The target is a TfoX N-terminal domain-containing protein.

Target sequence: MTPEQTSLVERVRSLIADEPLVREVSMFGGRSVMVNEKMIVSALKNGGLLVRVDAGRHDELLERPGAVQAEMGPGRDMGPGWIEVSAEAISDDERLSSWIGIAMDHNRTVTGGLAHTPGTGSARLRDKPGS

Starting binder: QEPPLDQLSPADARSRAEFVLDIAPYAGLRREIRKLVRALRKVQRRHNAPDDRALNRRIRELEEILAQ

Predicted starting complex, target first:
């Protein structure tokens, strides 16, 4: 990891310290943070942040400062729900915290309490996330 | 930058597989998935863990993407 990535990951860890089932994975030049087995953000080599958001909010969130459509390789956009945020736009803790909150809102919606499944063998996610 | 895939512990190998499975619908990763499946099988043999059910499941899920 670059010093910029290391610093950004430490800031993210502080913001999600109370979340269960946190994993970090280094692949493709980024350091990705997973909550409940789903990626929420990645610290990029350029100091920016890849953010996973609700696809229904994609266009609205692209209007935020420093937000662009995320790509995996040149010309290969990742589609709705994937936003890259510039290092400048997340340099202050309040802006980073806002983006992490958005990513966690999406994570909670799509994982629906996977870590908190009420003991049914064919369970749909019907319970709240574990506390 | 990334640690060699064939030197991962079974737990780290599973975490890599889970990440790739999670993002695969949004990124063209077929070559990377083939490399990962080969590496996961080497980790399995190296640690004599043919019965690691969590790792076996991740390998099968990756192979299903390749078969599409």
């Amino acid at each position: 990891m670059t010093p910029e990535q290391t610093s950004l990951v430490e800031r993210v860890r502080s913001l999600i310290a109370d979340e269960p089932l946190v994993r970090e994975v280094s692949m493709f030049g980024g350091r990705s943070v997973m909550v409940n087995e789903k990626m929420i953000v990645s610290a990029l080599k350029n100091g920016g942040l890849l953010v996973r958001v609700d696809a229904g909010r994609h266009d609205e969130l692209l209007e935020r400062p420093g937000a662009v459509q995320a790509e995996m390789g040149p010309g290969r956009d990742m589609g709705p729900g994937w936003i890259e945020v510039s290092a400048e736009a997340i340099s202050d803790d309040e802006r980073l915290s806002s983006w992490i909150g958005i990513a966690m809102d999406h994570n909670r919606t799509v994982t629906g309490g996977l870590a908190h499944t009420p003991g049914t063998g064919s369970a749909r996610l019907r319970d709240k996330p574990g506390s | 930058q990334e640690p060699p895939l064939d030197q991962l512990s079974p737990a780290d190998a599973r975490s890599r597989a889970e990440f790739v499975l999670d993002i695969a619908p949004y990124a063209g990763l077929r070559r990377e998935i083939r490399k990962l499946v080969r590496a996961l099988r080497k980790v399995q043999r190296r640690h004599n863990a043919p019965d690691d059910r969590a790792l076996n499941r991740r390998i099968r899920e990756l192979e299903e993407i390749l078969a599409q």

All structures and binding outcomes here are computed predictions, not measurements.

## Trial 1: R16Y

Binder R16, in helix 1, lay against target V25 and M27 and hydrogen-bonded to the S26 backbone. With R16Y the design ranked better and became the baseline. Y16 rested on target M27 and F28, and the pose shifted, bringing binder S9, A11 and D12 into contact with target R23. An aromatic ring probably suited this nonpolar patch better than a charged side chain.

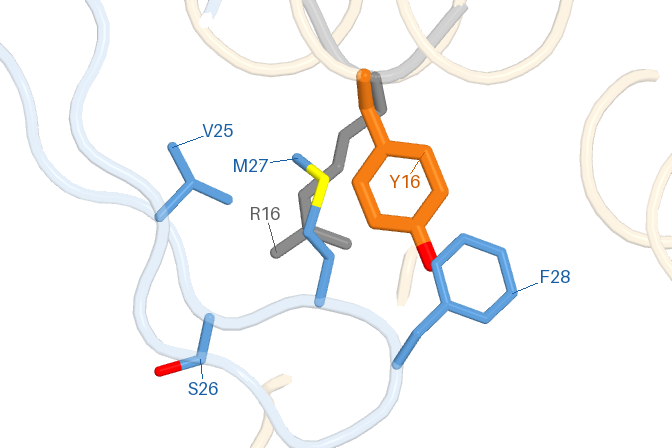
R16Y near target V25, S26, M27 and F28, with the old binder laid onto the new pose, the old side chain gray, the new one orange and target residues blue. Dashes in these pictures mark polar contacts in a single prediction; some don't hold up in repeat predictions, and the text doesn't count them.

## Trial 2: P50Q

P50Q replaced a binder loop proline that had no steady target contact. Predicted binding was essentially unchanged, and the baseline stayed. Q50 also remained clear of the target.

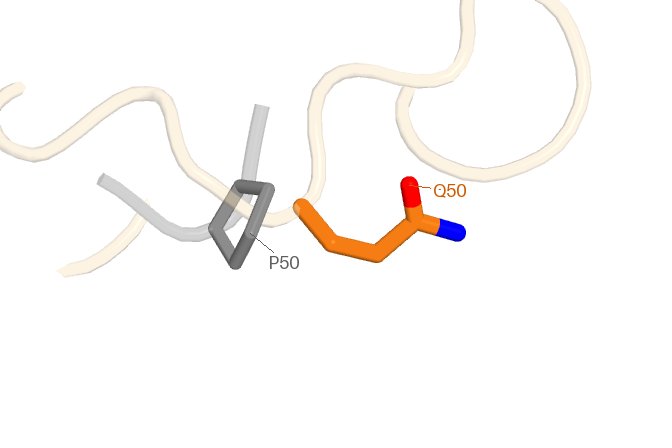
P50Q, with no target residue close enough to draw.

## Trial 3: A27V

In helix 1, binder A27 touched target M72 and made a backbone hydrogen bond to R76. A27V improved predicted binding and was carried forward. V27 reached target M72, R76 and M78, while binder F19 gained contact with M72. The branched side chain likely filled space between the methionines that alanine had left open.

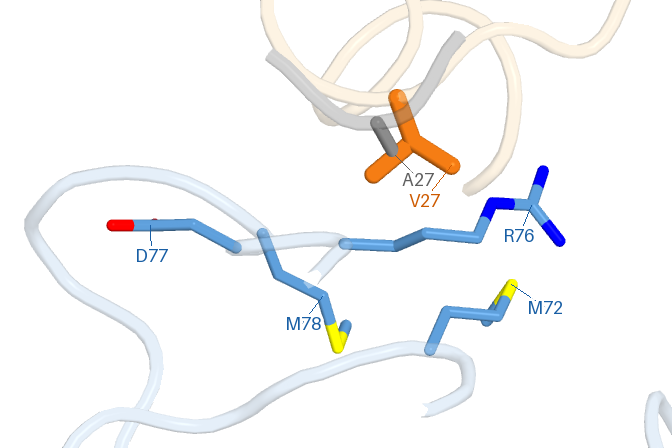
A27V beside target M72, R76, D77 and M78.

## Trial 4: E18R, I23L and R58T

Binder E18 formed salt bridges with target K38 and R52, I23 nestled against target M72, M78 and W82, and R58 had no steady partner. Together, E18R, I23L and R58T ranked far worse and were dropped. L23 kept the same neighbors and T58 stayed free, but R18 lost the bridges and only grazed K38. Reversing the charge beside basic residues was the likeliest cause, although it was not tested alone.

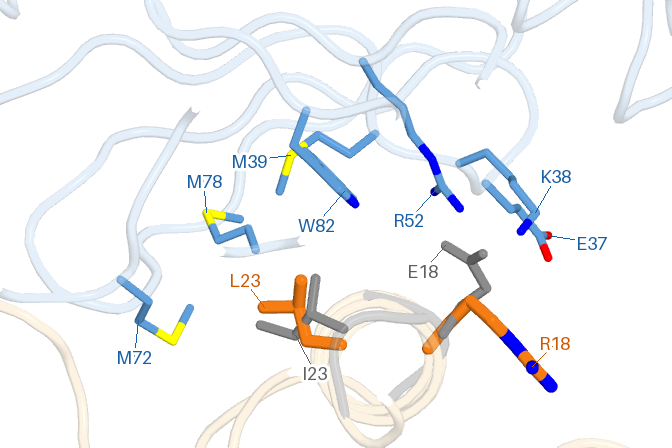
I23L and E18R among target E37, K38, M39, R52, M72, M78 and W82.

## Trial 5: I23V

I23V shortened the binder isoleucine that sat against target M72, M78 and W82. The modelled interaction became much weaker, so I23 stayed. V23 no longer reached M72, and the links from binder S9, E18 and D22 to target R23, R52 and W82, respectively, disappeared. In this background, the smaller side chain may have changed how helix 1 sat.

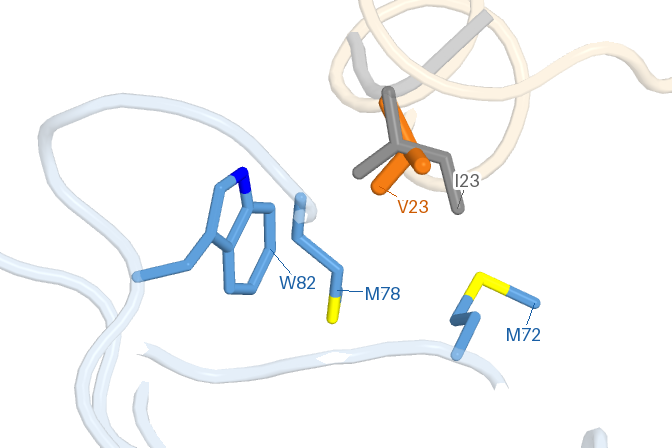
I23V next to target M72, M78 and W82.

## Trial 6: L8N

Binder L8, in the loop before helix 1, only brushed target V25. L8N sharply reduced predicted binding and was discarded. N8 found no steady partner, binder E2 lost its contact with target S26, and S9 and A11 lost theirs with target R23. The leucine may have held this loop in place, which a polar asparagine could not.

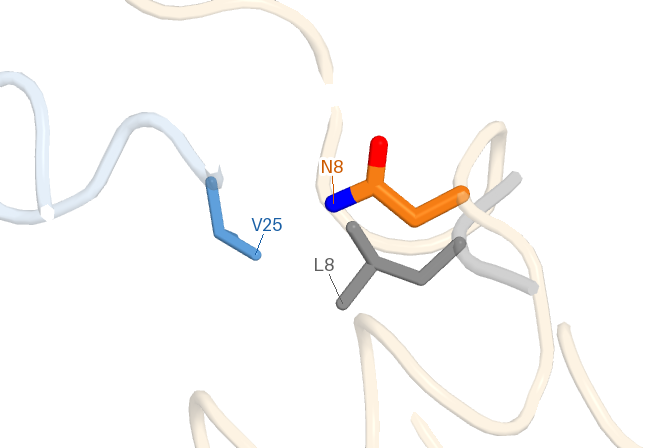
L8N near target V25.

## Trial 7: P10L, I23V and R58F

This trial combined P10L, I23V and R58F. Binder P10 and R58 had no steady target contacts, while I23 met target M72, M78 and W82. The design ranked better, and all three substitutions entered the baseline.

V23 touched only W82, and L10 and F58 stayed off the target. Binder E18 gained side-chain contact with target K38, and the backbone hydrogen bond to target R76 moved from binder G28 to V27. Since I23V alone had ranked far worse, one or both companion substitutions apparently compensated, but the contacts did not show how.

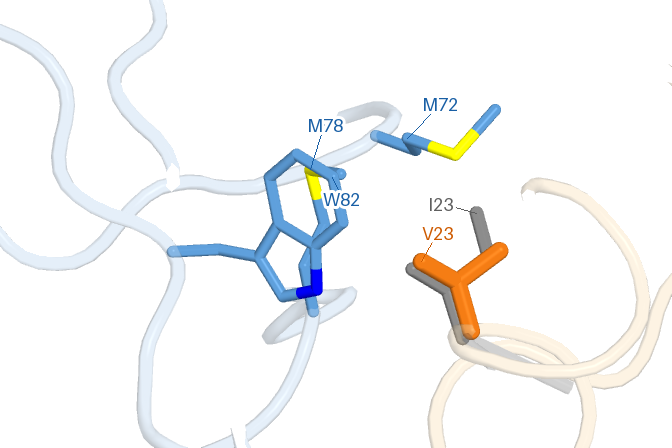
I23V with target M72, M78 and W82.

## Trial 8: Y16R, L29F and R57G

Binder Y16 rested on target M27 and F28, L29 skimmed target M72 and R76, and R57 lay against the like-charged target R126. With Y16R, L29F and R57G, predicted binding fell steeply, and the baseline stood. R16 still met M27 and F28, F29 reached F28 and M72, and G57 grazed target G119. The pose shifted, breaking the salt bridge from binder R14 to target E37. Losing the tyrosine plausibly contributed, given trial 1, though the other substitutions may have too.

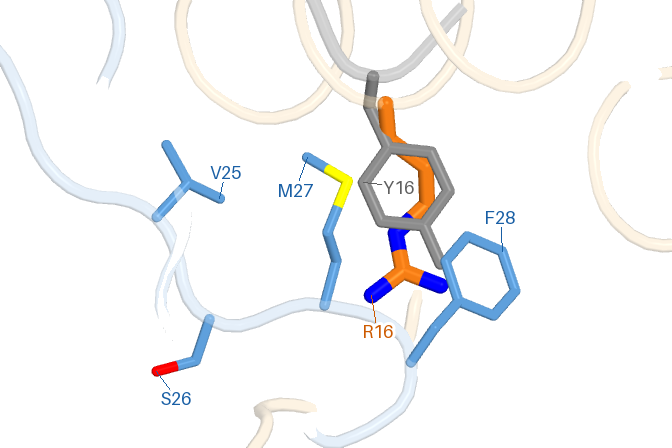
Y16R beside target V25, S26, M27 and F28.

## Trial 9: P3Q

Binder P3, in the N-terminal loop, made only glancing contact with target S26. P3Q ranked about the same and was not adopted. Q3 had no steady partner, suggesting that the proline's contact mattered little.

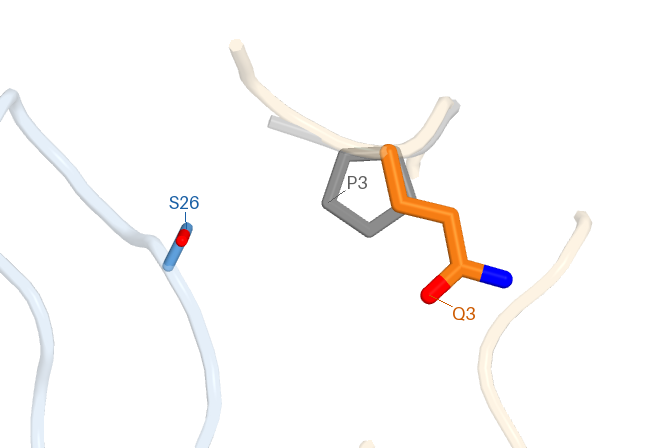
P3Q near target S26.

## Trial 10: R53Y

R53Y altered a helix 3 residue of the binder that lightly touched target T120. The modelled interaction got weaker, so R53 was retained. Y53 made no steady contact, binder S15 lost some contact with target E37, and G28 regained its hydrogen bond to target R76. These small changes offered no clear explanation.

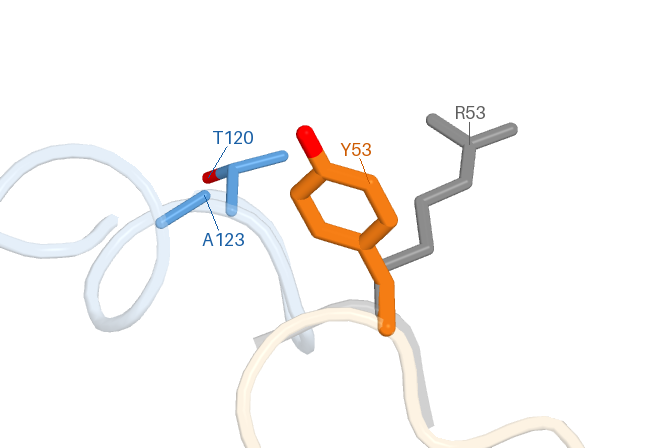
R53Y near target T120 and A123.

## Trial 11: R14H, V27T and R57T

Binder R14 formed a salt bridge with target E37, V27 sat among target M72, R76 and M78, and R57 leaned on target R126. R14H, V27T and R57T together ranked far worse and were set aside. H14 made only a hydrogen bond to E37, T27 lost M72, and T57 left the target. Weakening a charge pair and placing a hydroxyl among methionines could both have been costly, but their effects were not separated.

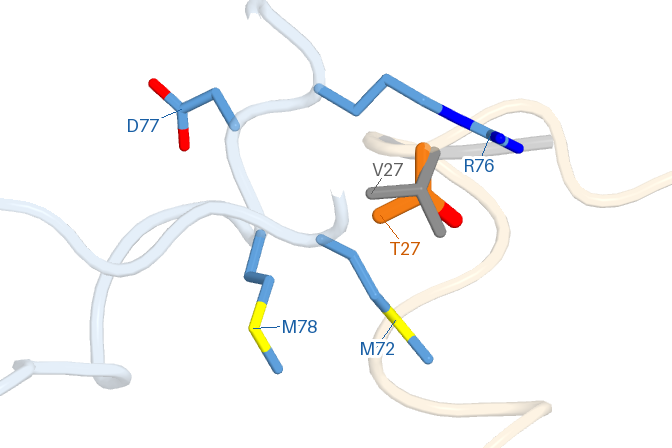
V27T among target M72, R76, D77 and M78.

## Trial 12: D12W, E32L and R57Y

Here the substitutions were D12W, E32L and R57Y. Binder D12 paired with target R23 and touched V25, E32 brushed target F28, and R57 adjoined target R126. Predicted binding was greatly reduced, and none was kept. W12 retained V25 and hydrogen-bonded to the target S26 backbone, L32 settled against F28, and Y57 met target P118. The added nonpolar contacts apparently could not offset losing the salt bridges from binder D12 to R23 and from R14 to target E37.

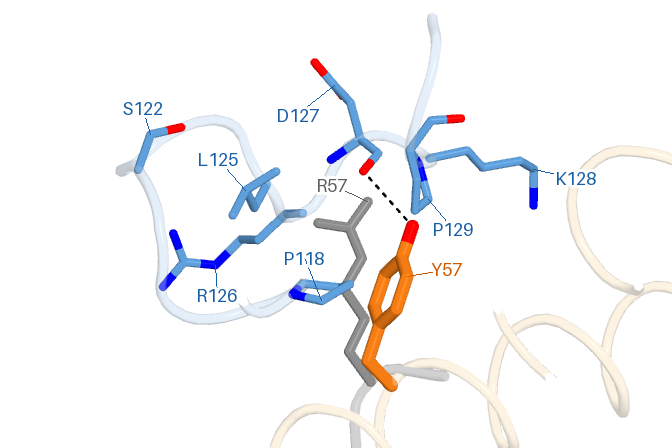
R57Y near target P118, S122 and L125 through P129.

## Trial 13: V20L

Binder V20, in helix 1, sat against target F28. V20L made the modelled interaction far weaker and was rejected. L20 touched the same ring and no other contacts changed, so they did not explain the drop. The longer side chain may simply have been crowded.

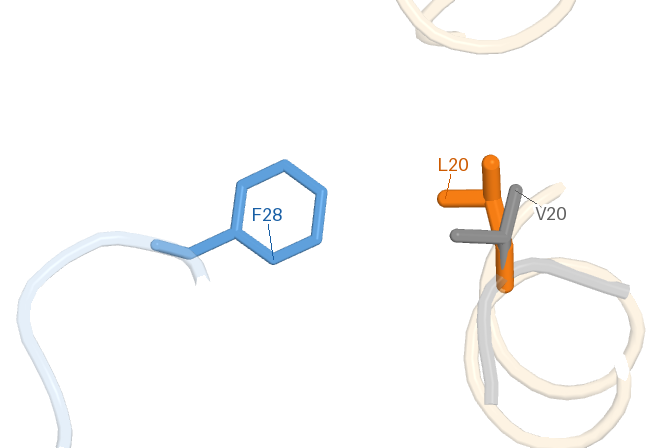
V20L against target F28.

## Trial 14: D22E

D22E lengthened a binder aspartate that formed a salt bridge with target R52 and a hydrogen bond with W82. The design ranked worse, leaving the baseline in place. E22 kept R52 but lost W82, and the pose shifted, separating binder R14 from target E37. The shorter aspartate probably held its carboxylate at the distance needed to serve both partners.

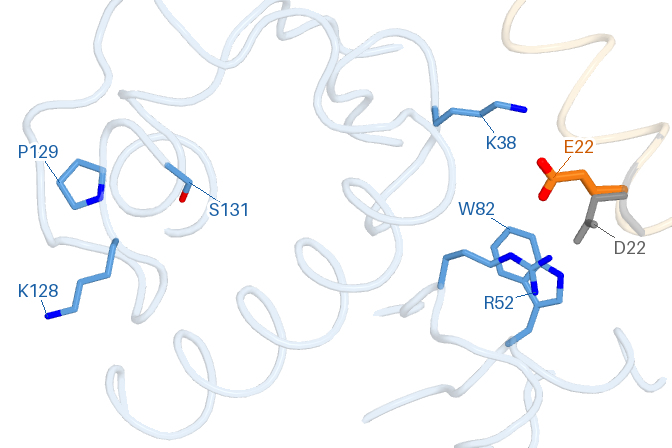
D22E near target K38, R52, W82, K128, P129 and S131.

## Trial 15: A11R

Binder A11, early in helix 1, lay against target R23. Predicted binding dropped sharply with A11R, which was not kept. R11 formed a salt bridge with target E37 but placed its positive charge beside R23, and binder R14 and S15 lost their bonds to E37. The long side chain likely disrupted an existing polar network, perhaps with repulsion adding to the cost.

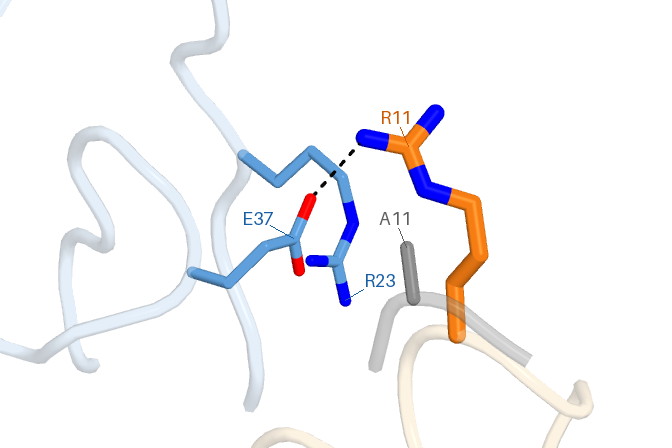
A11R with target R23 and E37.

## Trial 16: A11Q

A11Q put a neutral side chain at the same binder position against target R23. It ranked far worse, and alanine stayed. Q11 touched R23 and hydrogen-bonded to target E37, but the pose shifted and the bridge from binder R14 to E37 again broke. Because charged and neutral replacements both lost, size was probably the shared problem.

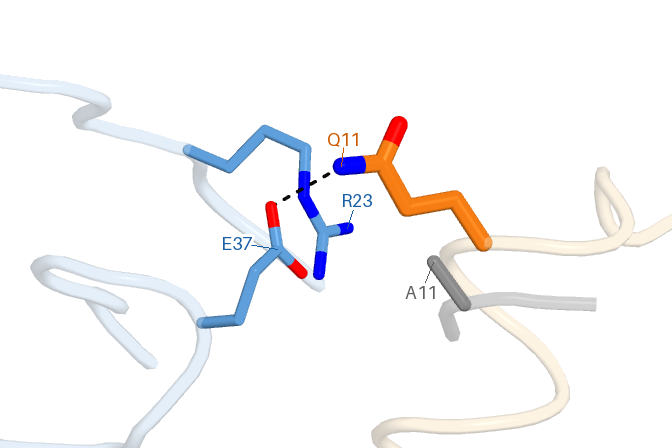
A11Q with target R23 and E37.

## Trial 17: D12E, E32R and R57Y

D12E, E32R and R57Y replaced the binder residues touching target R23 and V25, F28, and R126, respectively. The modelled interaction weakened greatly, and the baseline was unchanged. R32 lay against F28 and Y57 met target P118 and G119. E12 kept V25 but lost the R23 salt bridge despite retaining its charge, hinting that length mattered here too. However, R57Y was shared with trial 12 and could have contributed to both losses.

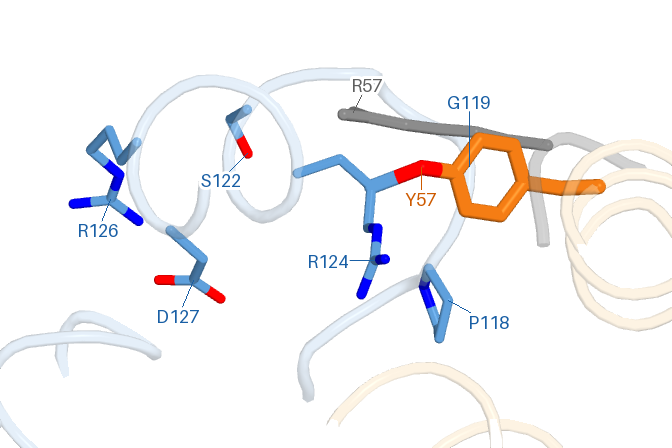
R57Y near target P118, G119, S122, R124, R126 and D127.

## Trial 18: P3L, D12Q and E18D

Binder P3 grazed target S26, D12 engaged target R23 and V25, and E18 bridged target K38 and R52. Combining P3L, D12Q and E18D reduced predicted binding, so the set was dropped. L3 still grazed S26 and D18 kept its bridges, but Q12 traded its contacts for a hydrogen bond to the target E24 backbone. Binder E2 also lost contacts with target M27 and F28. Either loss could have accounted for the decline.

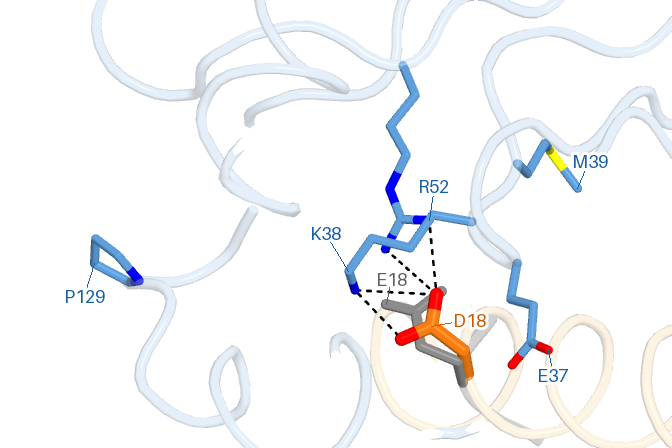
E18D among target E37, K38, M39, R52 and P129.

## The resulting design

The best design came from trial 7. It carried P10L, R16Y, I23V, A27V and R58F, and ranked far better than the start, with a confidently predicted interface.

Final binder: QEPPLDQLSLADARSYAEFVLDVAPYVGLRREIRKLVRALRKVQRRHNAPDDRALNRFIRELEEILAQ

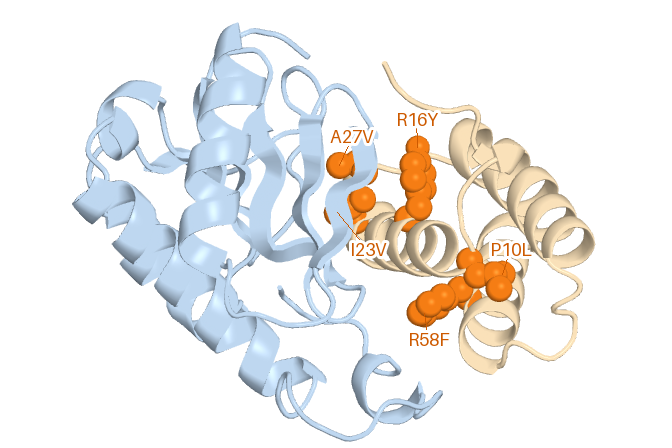
The whole final complex, with the target pale blue, the binder pale orange and side chains differing from the start as orange spheres.

## What this target wants from a binder

The predictions favored a helix presenting a nonpolar face to the target's methionines and aromatic rings. Binder Y16 and F19 covered target M27 and F28, with F19 extending to M39, M78 and W82. Binder Y26 lay along target M78 to P80, and compact valines suited position 20 beside F28 and position 27 beside M72 and M78. Position 23 depended on context, with valine favored only alongside L10 and F58.

Around that face, the predictions favored precisely placed charges: binder D12 for target R23, R14 for E37, an acid at 18 for K38 and R52, and D22 for R52 and W82. Binder E2 anchored the N-terminal loop along target S26 to G29, and the hydrogen bond from binder S9 to target R23 vanished in most designs that ranked worse.

The modelled results argued against enlarging binder A11, V20 or D22, making L8 polar, or putting tyrosine at 53. Less certainly, since these came in combinations, they disfavored a positive charge at 18 and replacing D12 or R57. New contacts generally did not pay when they displaced the network around target R23 and E37.